# Mutating an antibody against a helix-turn-helix regulator

The target is a helix-turn-helix transcriptional regulator from Actinomycetes.

Target sequence: MDDQLGGWGFLSNHARVLLTITRNPSARIRDIAAACHITERTATSVVSDLEQAGYLSRQRIGRRTRYTLHLEGPLRHPAESHLPVRALLEFFIAHDTDH

Starting antibody Fv, numbered sequentially along each chain: VH: EVQLVQSGPEVKKPGASIKVSCRASGYNFDGYVLTWVRQAPGQGLEWMGWIWAYFGDSNSAQKFQGRVTMTTDTSTSTAYMEVRSLRSDDTAVYYCARDGPMLSPEGGLEYWGQGTLVTVSS VL: DIVMTQSPLSLPVTLGQPASISCRSSRGVDKDNYYNTLNWFQQRPGQSPRRLIHNISNRASGVPDRFSGSGSRTDFTLKISRVEAEDVGVYYCMQRYKFRATFGQGTKVEIK

Co-folded model of the target and the binder:
């Protein structure tokens, strides 16, 4: 929890989780939780929300999960829903440090 | 249908600048990146940089930094690329191409403009 | 910085025969990472580049099935199973890393 800034942040956990999976489609729930600074239960819930909304699909390959992303769906608020969520994620990925 | 139509050929003197336009149609201009690529006579393709129409965010190859400015006008779905302080070795055909999606198996750079010949001669 | 190396740079071919162009990348490609892809372009004389293959092996819309792409990691190949007169031009491999495009030197294909 990031209370030093007045109890809120610019990105939701859903955005952070989706970014994390975009960077690593084979991420385990523990990896997602660590990268996003959330609990594994929260990460599981957020992944389920994203799947139910159609932004990702999961496939079990043996004992591991592989994600397929469906990023042409719109951003969810009417103010920016003319853009696909892909545009937001690509903006962040384009500015990642190569390391 | 996706189309990218560029401005016509130009002849410039060394030290001048050139602004090439690329008018897009047939897709959501805001949701994609435009990339600029040039080709000197008899030479290969050289990436110059990209610009994102909606965000106005851009990046250019290091050799062009400080000399190249890329802009867009979303109301006309048009991208612009300006090269300042032209030299004779800037003589090339300049192409725009649509890039994106980056995060999709469809890939990018499927659609190209017709090219704009810029000749720099003294 | 990514370096793309094509061979050969000049490829005279006989009509109806196969042709093969190699490309090596200094940065490995993983086909599951859509922001890091290996692609092939054709440029016929006097024309804009045309995308033939994206993400190693996927033919672009309208590209004849005599064109195929293969390879992995750092080593890639474009094959033309039966060269036709319209295949004359320069072929480029390109690694697209995020929105950065790095082209190989090009391979000029011409009929003997």
């Amino acid at each position: 929890m990031d209370d030093q800034l007045g109890g809120w942040g610019f990105l939701s956990n859903h955005a952070r989780v989706l970014l994390t999976i975009t960077r690593n489609p084979s991420a385990r729930i523990r990896d997602i939780a660590a990268a996003c600074h959330i609990t594994e239960r929260t990460a599981t819930s957020v992944v389920s929300d994203l799947e139910q909304a159609g932004y990702l699909s999961r496939q079990r390959i043996g004992r591991r999960t592989r994600y397929t992303l469906h990023l042409e769906g719109p951003l969810r608020h009417p103010a920016e829903s003319h853009l696909p969520v892909r545009a937001l994620l690509e903006f962040f990925i384009a500015h990642d440090t190569d390391h | 249908e996706v189309q990218l139509v560029q401005s016509g050929p130009e002849v410039k003197k060394p030290g001048a600048s050139i602004k090439v336009s690329c008018r897009a149609s047939g897709y959501n201009f805001d949701g994609y990146v435009l990339t600029w690529v040039r080709q000197a006579p008899g030479q290969g393709l050289e990436w110059m940089g990209w610009i994102w129409a909606y965000f106005g965010d851009s990046n250019s190859a290091q050799k062009f930094q400080g000399r190249v400015t890329m802009t867009t006008d979303t109301s006309t779905s048009t991208a612009y690329m300006e090269v300042r302080s032209l030299r004779s070795d800037d003589t090339a055909v300049y192409y725009c191409a649509r890039d994106g999606p980056m995060l999709s198996p469809e890939g990018g750079l499927e659609y190209w403009g017709q090219g704009t010949l810029v000749t720099v001669s003294s | 910085d990514i370096v793309m190396t094509q061979s050969p740079l000049s490829l005279p071919v006989t009509l109806g025969q196969p042709a093969s162009i190699s490309c090596r990348s200094s940065r490995g490609v993983d086909k599951d990472n859509y922001y890091n892809t290996l692609n092939w372009f054709q440029q016929r004389p006097g024309q804009s580049p045309r995308r033939l293959i994206h993400n190693i092996s996927n033919r672009a819309s309208g590209v004849p099935d005599r064109f195929s792409g293969s390879g992995s990691r750092t080593d890639f190949t474009l094959k033309i199973s039966r060269v036709e007169a319209e295949d004359v031009g320069v072929y480029y491999c390109m690694q697209r890393y995020k929105f950065r495009a790095t082209f190989g030197q090009g391979t000029k294909v011409e009929i003997k």

All structures and binding changes here are computed predictions, not laboratory measurements.

1. Problem: Which is predicted to bind more tightly, the light-chain F99->R variant or the starting design? Solution: The starting design, which remains the current lead. In CDR-L3, F99 rests against target E90 and A94. Arginine might seem a natural partner for that glutamate, but the variant cannot be placed reliably on the target, suggesting that the ring's packing matters more.

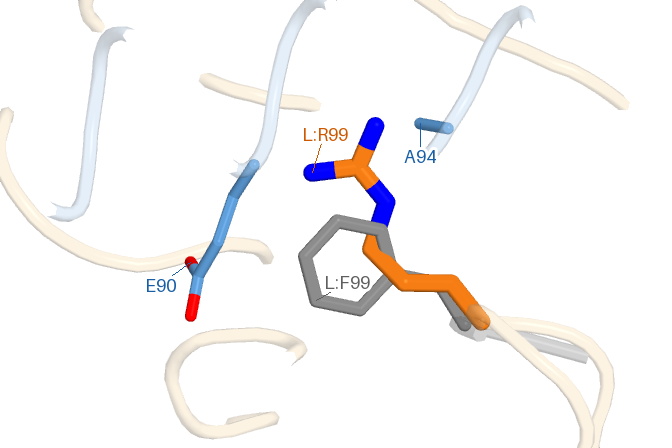
Light-chain F99->R overlaid on the earlier pose, with the old side chain gray, the new one orange, and target E90 and A94 blue. The close-ups each come from a single predicted structure, whose polar contacts are dashed; the text counts only contacts that most of the models share.

2. Problem: What is the net effect of heavy-chain F55->L? Solution: A loss in predicted binding. This CDR-H2 phenylalanine lies against A87 and F91 on a target helix. With leucine, no dependable binding pose emerges, perhaps because a smaller, branched side chain cannot replace a flat ring there.

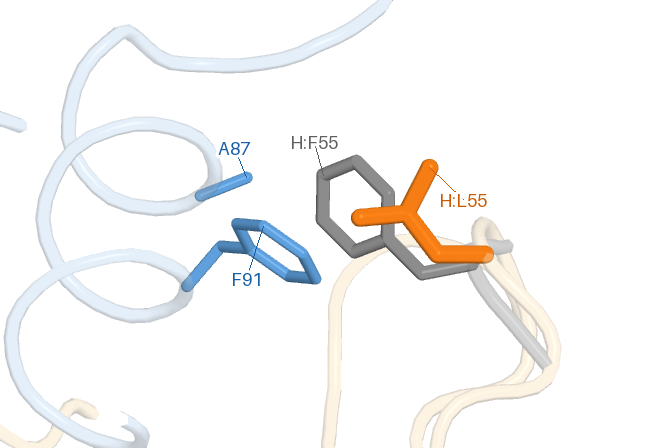
Heavy-chain F55->L overlaid on the earlier pose, beside target A87 and F91.

3. Problem: Is heavy-chain M102->I + light-chain D32->E affinity-enhancing, affinity-reducing or neutral? Solution: Enhancing, in the prediction, and both mutations enter the current lead. In CDR-H3, I102 keeps the packing and backbone hydrogen bond with target E90 but gives up target I93 and A94. In CDR-L1, E32 only grazes target P25 and R66, where aspartate packed against R66. Heavy-chain W52 also loses target F91. These thinner contacts do not explain the gain, and neither mutation can be credited alone.

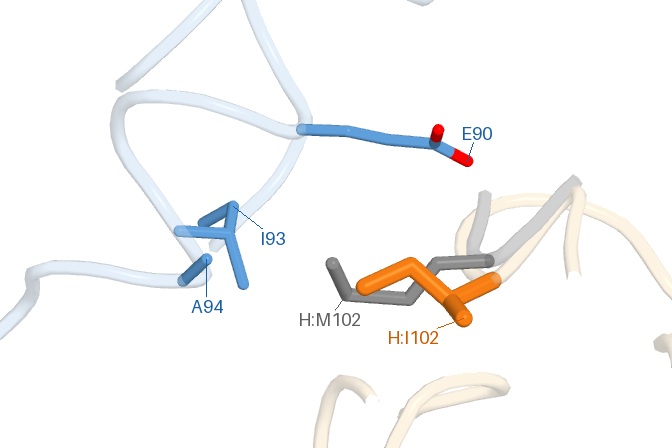
Heavy-chain M102->I beside target E90, I93 and A94.

4. Problem: A colleague asks whether heavy-chain D57->S binds more poorly than the current lead. Does it? Solution: No, it is predicted to bind more strongly, and it is carried forward. Both side chains hydrogen-bond from CDR-H2 to target H95. Serine may supply that bond without the cost of partly burying a charge.

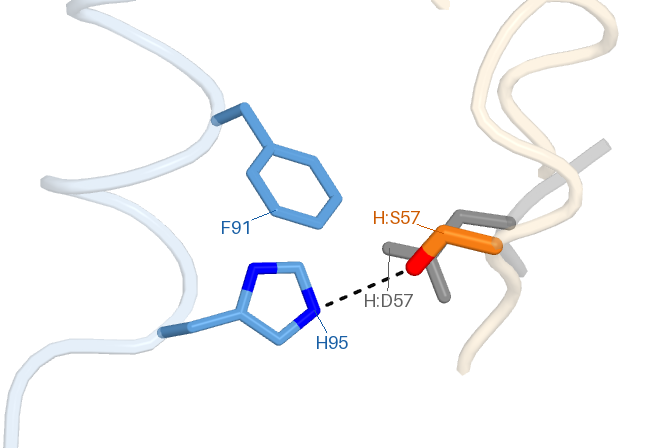
Heavy-chain D57->S beside target F91 and H95.

5. Problem: Compare light-chain Y35->W with the current lead: which binds more tightly? Solution: Neither; they look about equivalent in the prediction, so tyrosine stays. Either CDR-L1 ring leans on target I93, and the larger one apparently adds nothing useful.

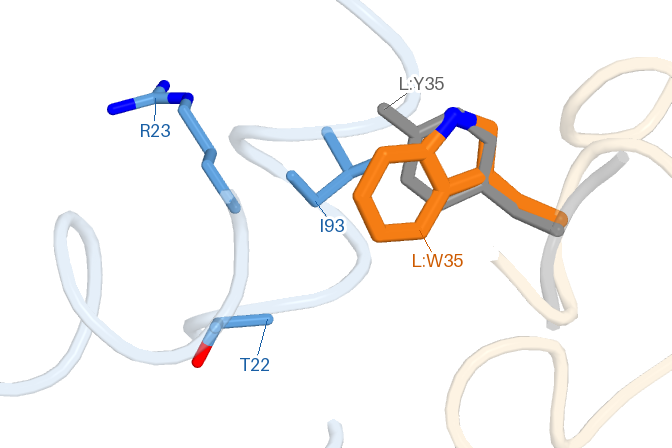
Light-chain Y35->W near target T22, R23 and I93.

6. Problem: What does heavy-chain Y54->N + F55->Y do to binding overall? Solution: It brings a predicted loss. In CDR-H2, N54 gives up the tyrosine's packing against target H82 and L83, while Y55 meets target F91 and H95 instead of A87 and F91. The antibody shifts. Heavy-chain W52 and I102 gain contacts, but CDR-H1 loses its hydrogen bonds to target H82 and R86. That looks like a poor trade, though each mutation's share is unknown.

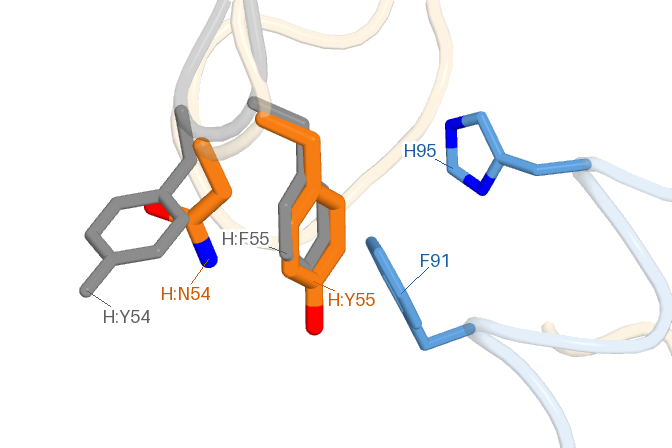
Heavy-chain Y54->N + F55->Y near target F91 and H95, with the old binder overlaid on the new pose.

7. Problem: Does light-chain Y35->E + Y97->H raise affinity, lower it or leave it alone? Solution: It lowers predicted affinity. E35 still touches target I93 and adds a salt bridge to target R23. In CDR-L3, however, H97 hardly reaches target D98, which tyrosine both packed against and hydrogen-bonded. Light-chain K98 also loses target A94 and sits near the like charge of target R23. Together, these costs may outweigh the new bridge.

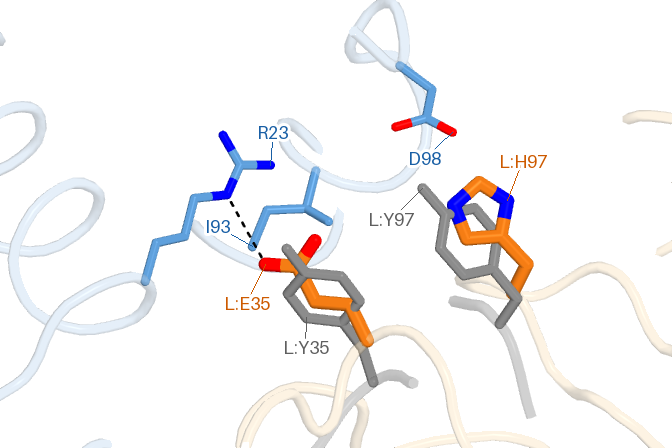
Light-chain Y35->E + Y97->H with target R23, I93 and D98.

8. Problem: A colleague wonders whether heavy-chain L103->Y + light-chain F99->W weakens binding. Does it? Solution: Yes, and the predicted loss is large. In CDR-H3, L103 nestles among target T22, L71, L89, E90 and I93, with a backbone hydrogen bond to E90, while light-chain F99 covers target E90 and A94. The variant has no trustworthy pose. Both replacements are bulkier, so crowding at either site is plausible.

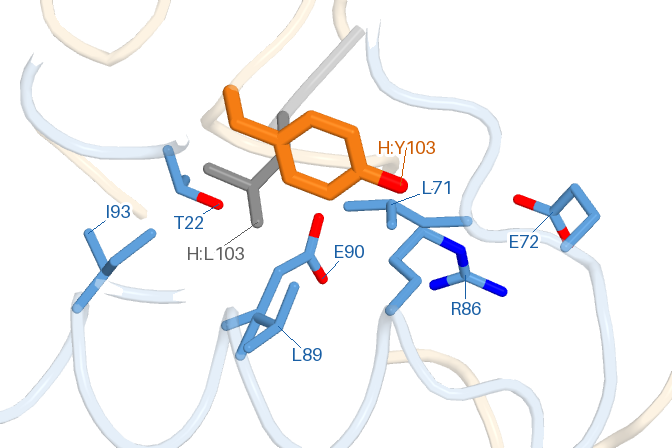
Heavy-chain L103->Y among target T22, L71, L89, E90 and I93.

9. Problem: Which holds the target more tightly, light-chain K98->Y or the current lead? Solution: The current lead, as modelled. Its CDR-L3 lysine hydrogen-bonds to the target backbone at I93 and D96, packs against I93 and A94, and forms a salt bridge with target D98. Tyrosine retains only the I93 packing, and light-chain Y35 and Y97 lose their contacts too. A flexible, positively charged side chain seems to secure this region.

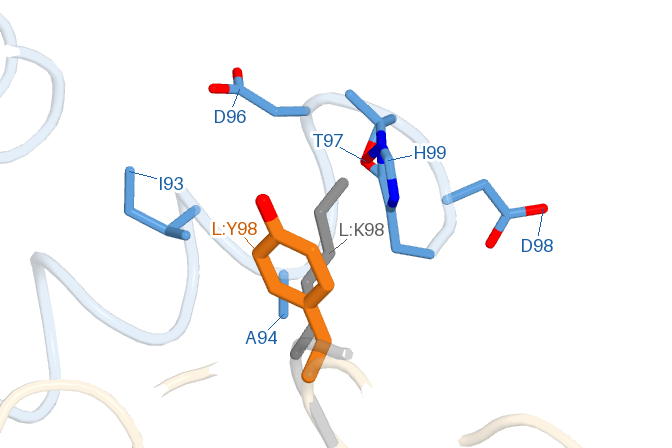
Light-chain K98->Y beside target I93, A94, D96 and D98.

10. Problem: What is the net effect of heavy-chain Y54->F? Solution: A loss in computed binding. Without its hydroxyl, the ring still meets target L83 but no longer H82, and heavy-chain D30 loses its hydrogen bond to that histidine. The hydroxyl may help hold target H82 in place.

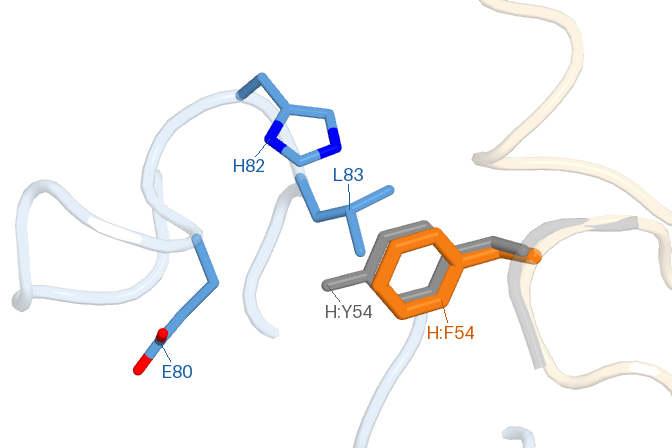
Heavy-chain Y54->F near target E80, H82 and L83.

11. Problem: Is heavy-chain G31->Q affinity-enhancing, affinity-reducing or neutral? Solution: It is predicted to be affinity-reducing. Glutamine reaches target P84 from CDR-H1, but the backbone hydrogen bond to target R86 disappears. Heavy-chain N28 and D30 lose their bonds to target H82, and heavy-chain Y32 comes away from R86. So long a side chain probably displaces the loop.

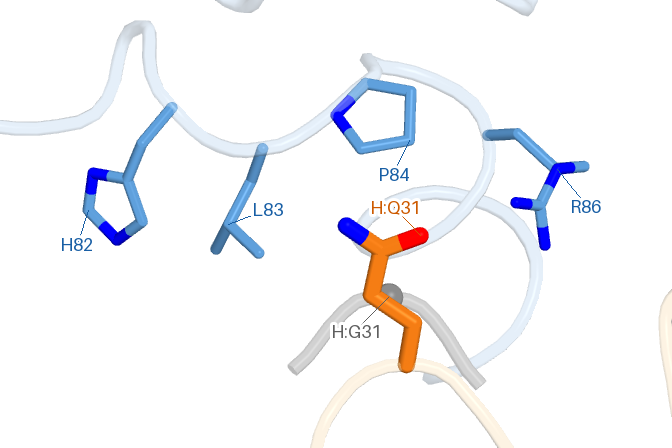
Heavy-chain G31->Q beside target H82, L83, P84 and R86.

12. Problem: A colleague asks about light-chain F99->R again, now in the current lead. Is binding any poorer? Solution: Yes, it is predicted to be far poorer. Replacing the ring that lies on target E90 and A94 again leaves the pose uncertain. The intervening mutations apparently do not make that packing dispensable.

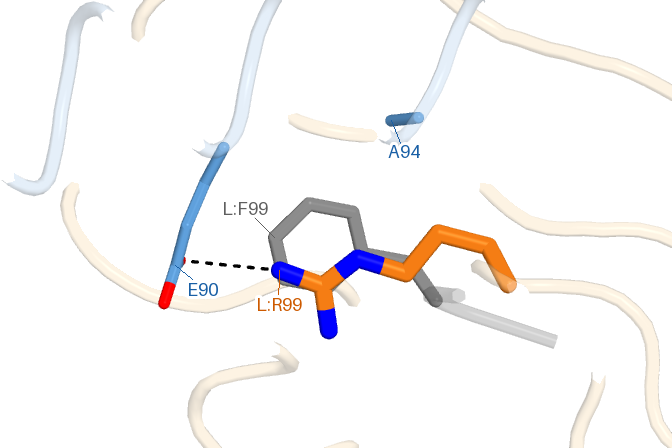
Light-chain F99->R beside target E90 and A94.

13. Problem: Compare heavy-chain L103->H with the current lead: which binds more tightly? Solution: The current lead, by a wide predicted margin. Leucine occupies the largely nonpolar patch around target L71, L89 and I93, whereas the histidine variant finds no convincing placement. A rigid, polar ring probably suits neither the shape nor the chemistry of this site.

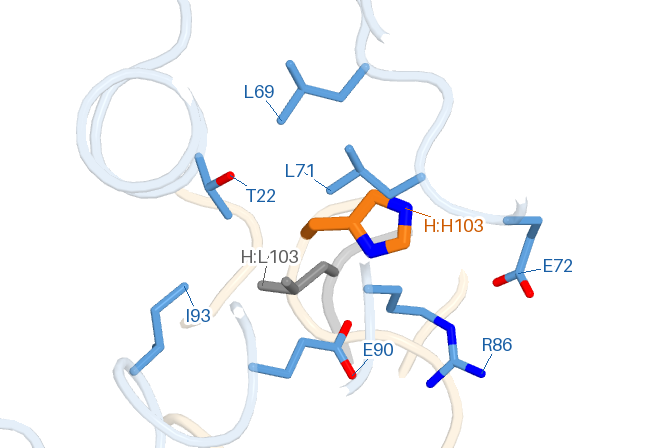
Heavy-chain L103->H among target T22, L71, E90 and I93.

14. Problem: What is the net effect of heavy-chain Y32->V + light-chain K98->R? Solution: A large predicted loss. Arginine preserves the lysine's contacts and adds packing against target D96. Valine, in CDR-H1, loses the tyrosine's contact with target R86, and that loop's hydrogen bonds to target H82 and R86 vanish. New packing by heavy-chain I102 and light-chain E32 does not compensate. Valine is the likelier cause, but neither mutation is tested alone.

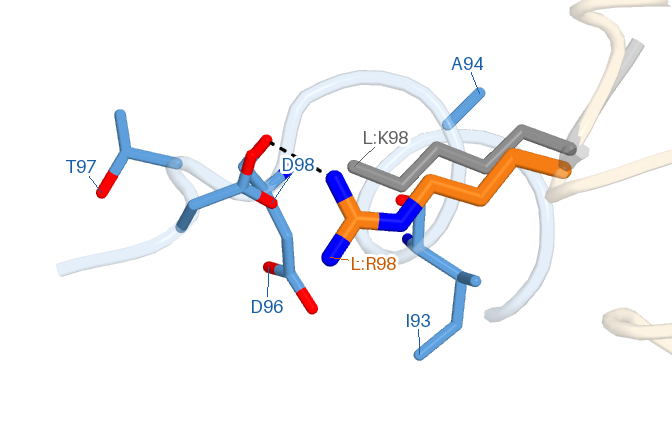
Light-chain K98->R beside target I93, A94, D96 and D98.

15. Problem: Does heavy-chain G31->A raise affinity, lower it or leave it alone? Solution: It raises predicted affinity and joins the current lead. Alanine touches target P84, as glutamine does, while preserving the backbone hydrogen bond to target R86. A methyl group seems small enough to add packing without disturbing its neighbours.

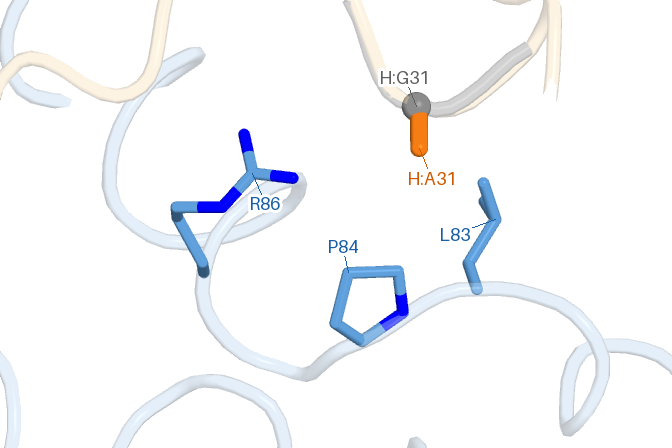
Heavy-chain G31->A beside target L83, P84 and R86.

16. Problem: A colleague wonders whether heavy-chain S57->L binds more poorly than the current lead. Does it? Solution: Yes, according to the prediction. Leucine lies against target F91 and H95 but cannot make serine's hydrogen bond to H95, and light-chain K98 loses contact with target A94. The polar bond appears more valuable here than extra hydrophobic surface.

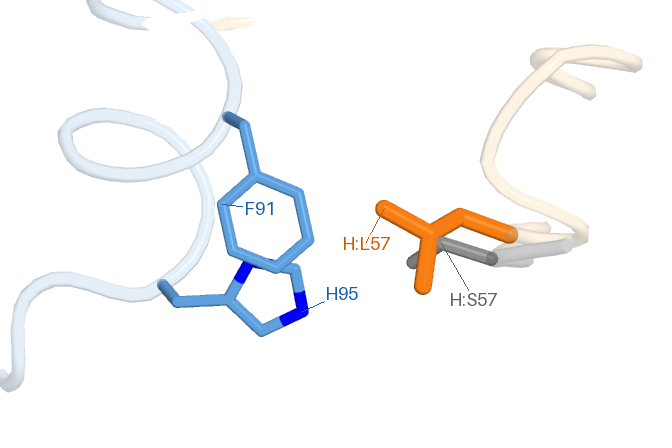
Heavy-chain S57->L beside target F91 and H95.

17. Problem: Which binds more tightly, heavy-chain Y32->V + light-chain F99->M or the current lead? Solution: The current lead is predicted to bind far more tightly. The variant removes one ring from target R86 and another from target E90 and A94, and its pose is unresolved. Other variants altering these positions also fare poorly, so either mutation could contribute.

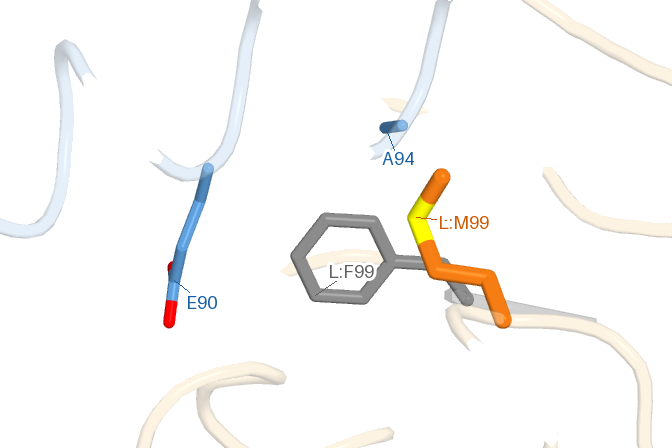
Light-chain F99->M beside target E90 and A94.

18. Problem: What does heavy-chain N28->L do to binding overall? Solution: It causes a large computed loss. This CDR-H1 asparagine hydrogen-bonds to the backbone of target H82, while leucine merely brushes H82 and L83. Heavy-chain D30 also loses its bond to H82, although heavy-chain W52 regains target F91. The amide likely anchors this edge of the interface.

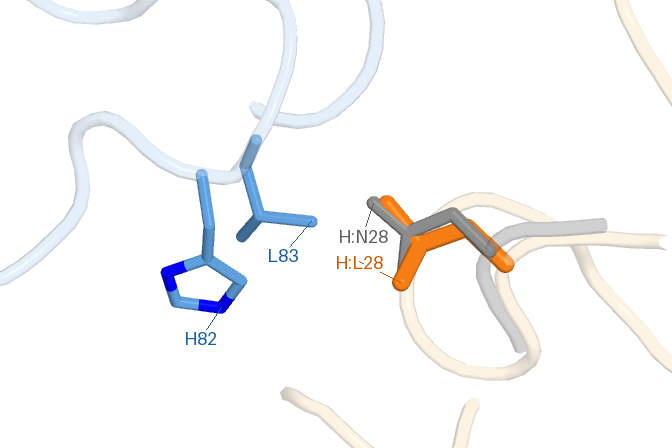
Heavy-chain N28->L beside target H82 and L83.

The best design is variant 15, carrying heavy-chain G31->A + D57->S + M102->I and light-chain D32->E. It is predicted to bind far better than the start, with moderate confidence in the modelled interface.

Final sequence: VH: EVQLVQSGPEVKKPGASIKVSCRASGYNFDAYVLTWVRQAPGQGLEWMGWIWAYFGSSNSAQKFQGRVTMTTDTSTSTAYMEVRSLRSDDTAVYYCARDGPILSPEGGLEYWGQGTLVTVSS VL: DIVMTQSPLSLPVTLGQPASISCRSSRGVDKENYYNTLNWFQQRPGQSPRRLIHNISNRASGVPDRFSGSGSRTDFTLKISRVEAEDVGVYYCMQRYKFRATFGQGTKVEIK

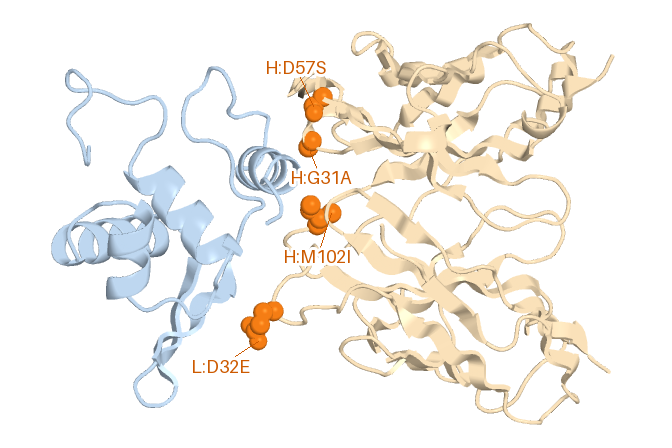
The final complex, with the target pale blue, the binder pale orange and side chains that differ from the start as orange spheres.

What does this target want from a binder? Around the target helix running through E90, I93 and A94, the predictions favor well-fitted hydrophobic side chains: leucine at heavy-chain 103, and phenylalanine at heavy-chain 55 and light-chain 99. The backbones of heavy-chain 102 and 103 supply hydrogen bonds to target E90, while light-chain 35 accepts tyrosine or tryptophan.

On either side, the predictions favor specific polar contacts backed by packing. Target H82 through R86 is met by heavy-chain N28 and D30, a small alanine at 31, and tyrosines at 32 and 54. Target H95 prefers serine at heavy-chain 57, and target D98 pairs with light-chain Y97 and positively charged K98. The predictions argue against putting charged or polar groups in the hydrophobic core, a long side chain at heavy-chain 31, or leucine in place of the hydrogen-bonding residues at the edges.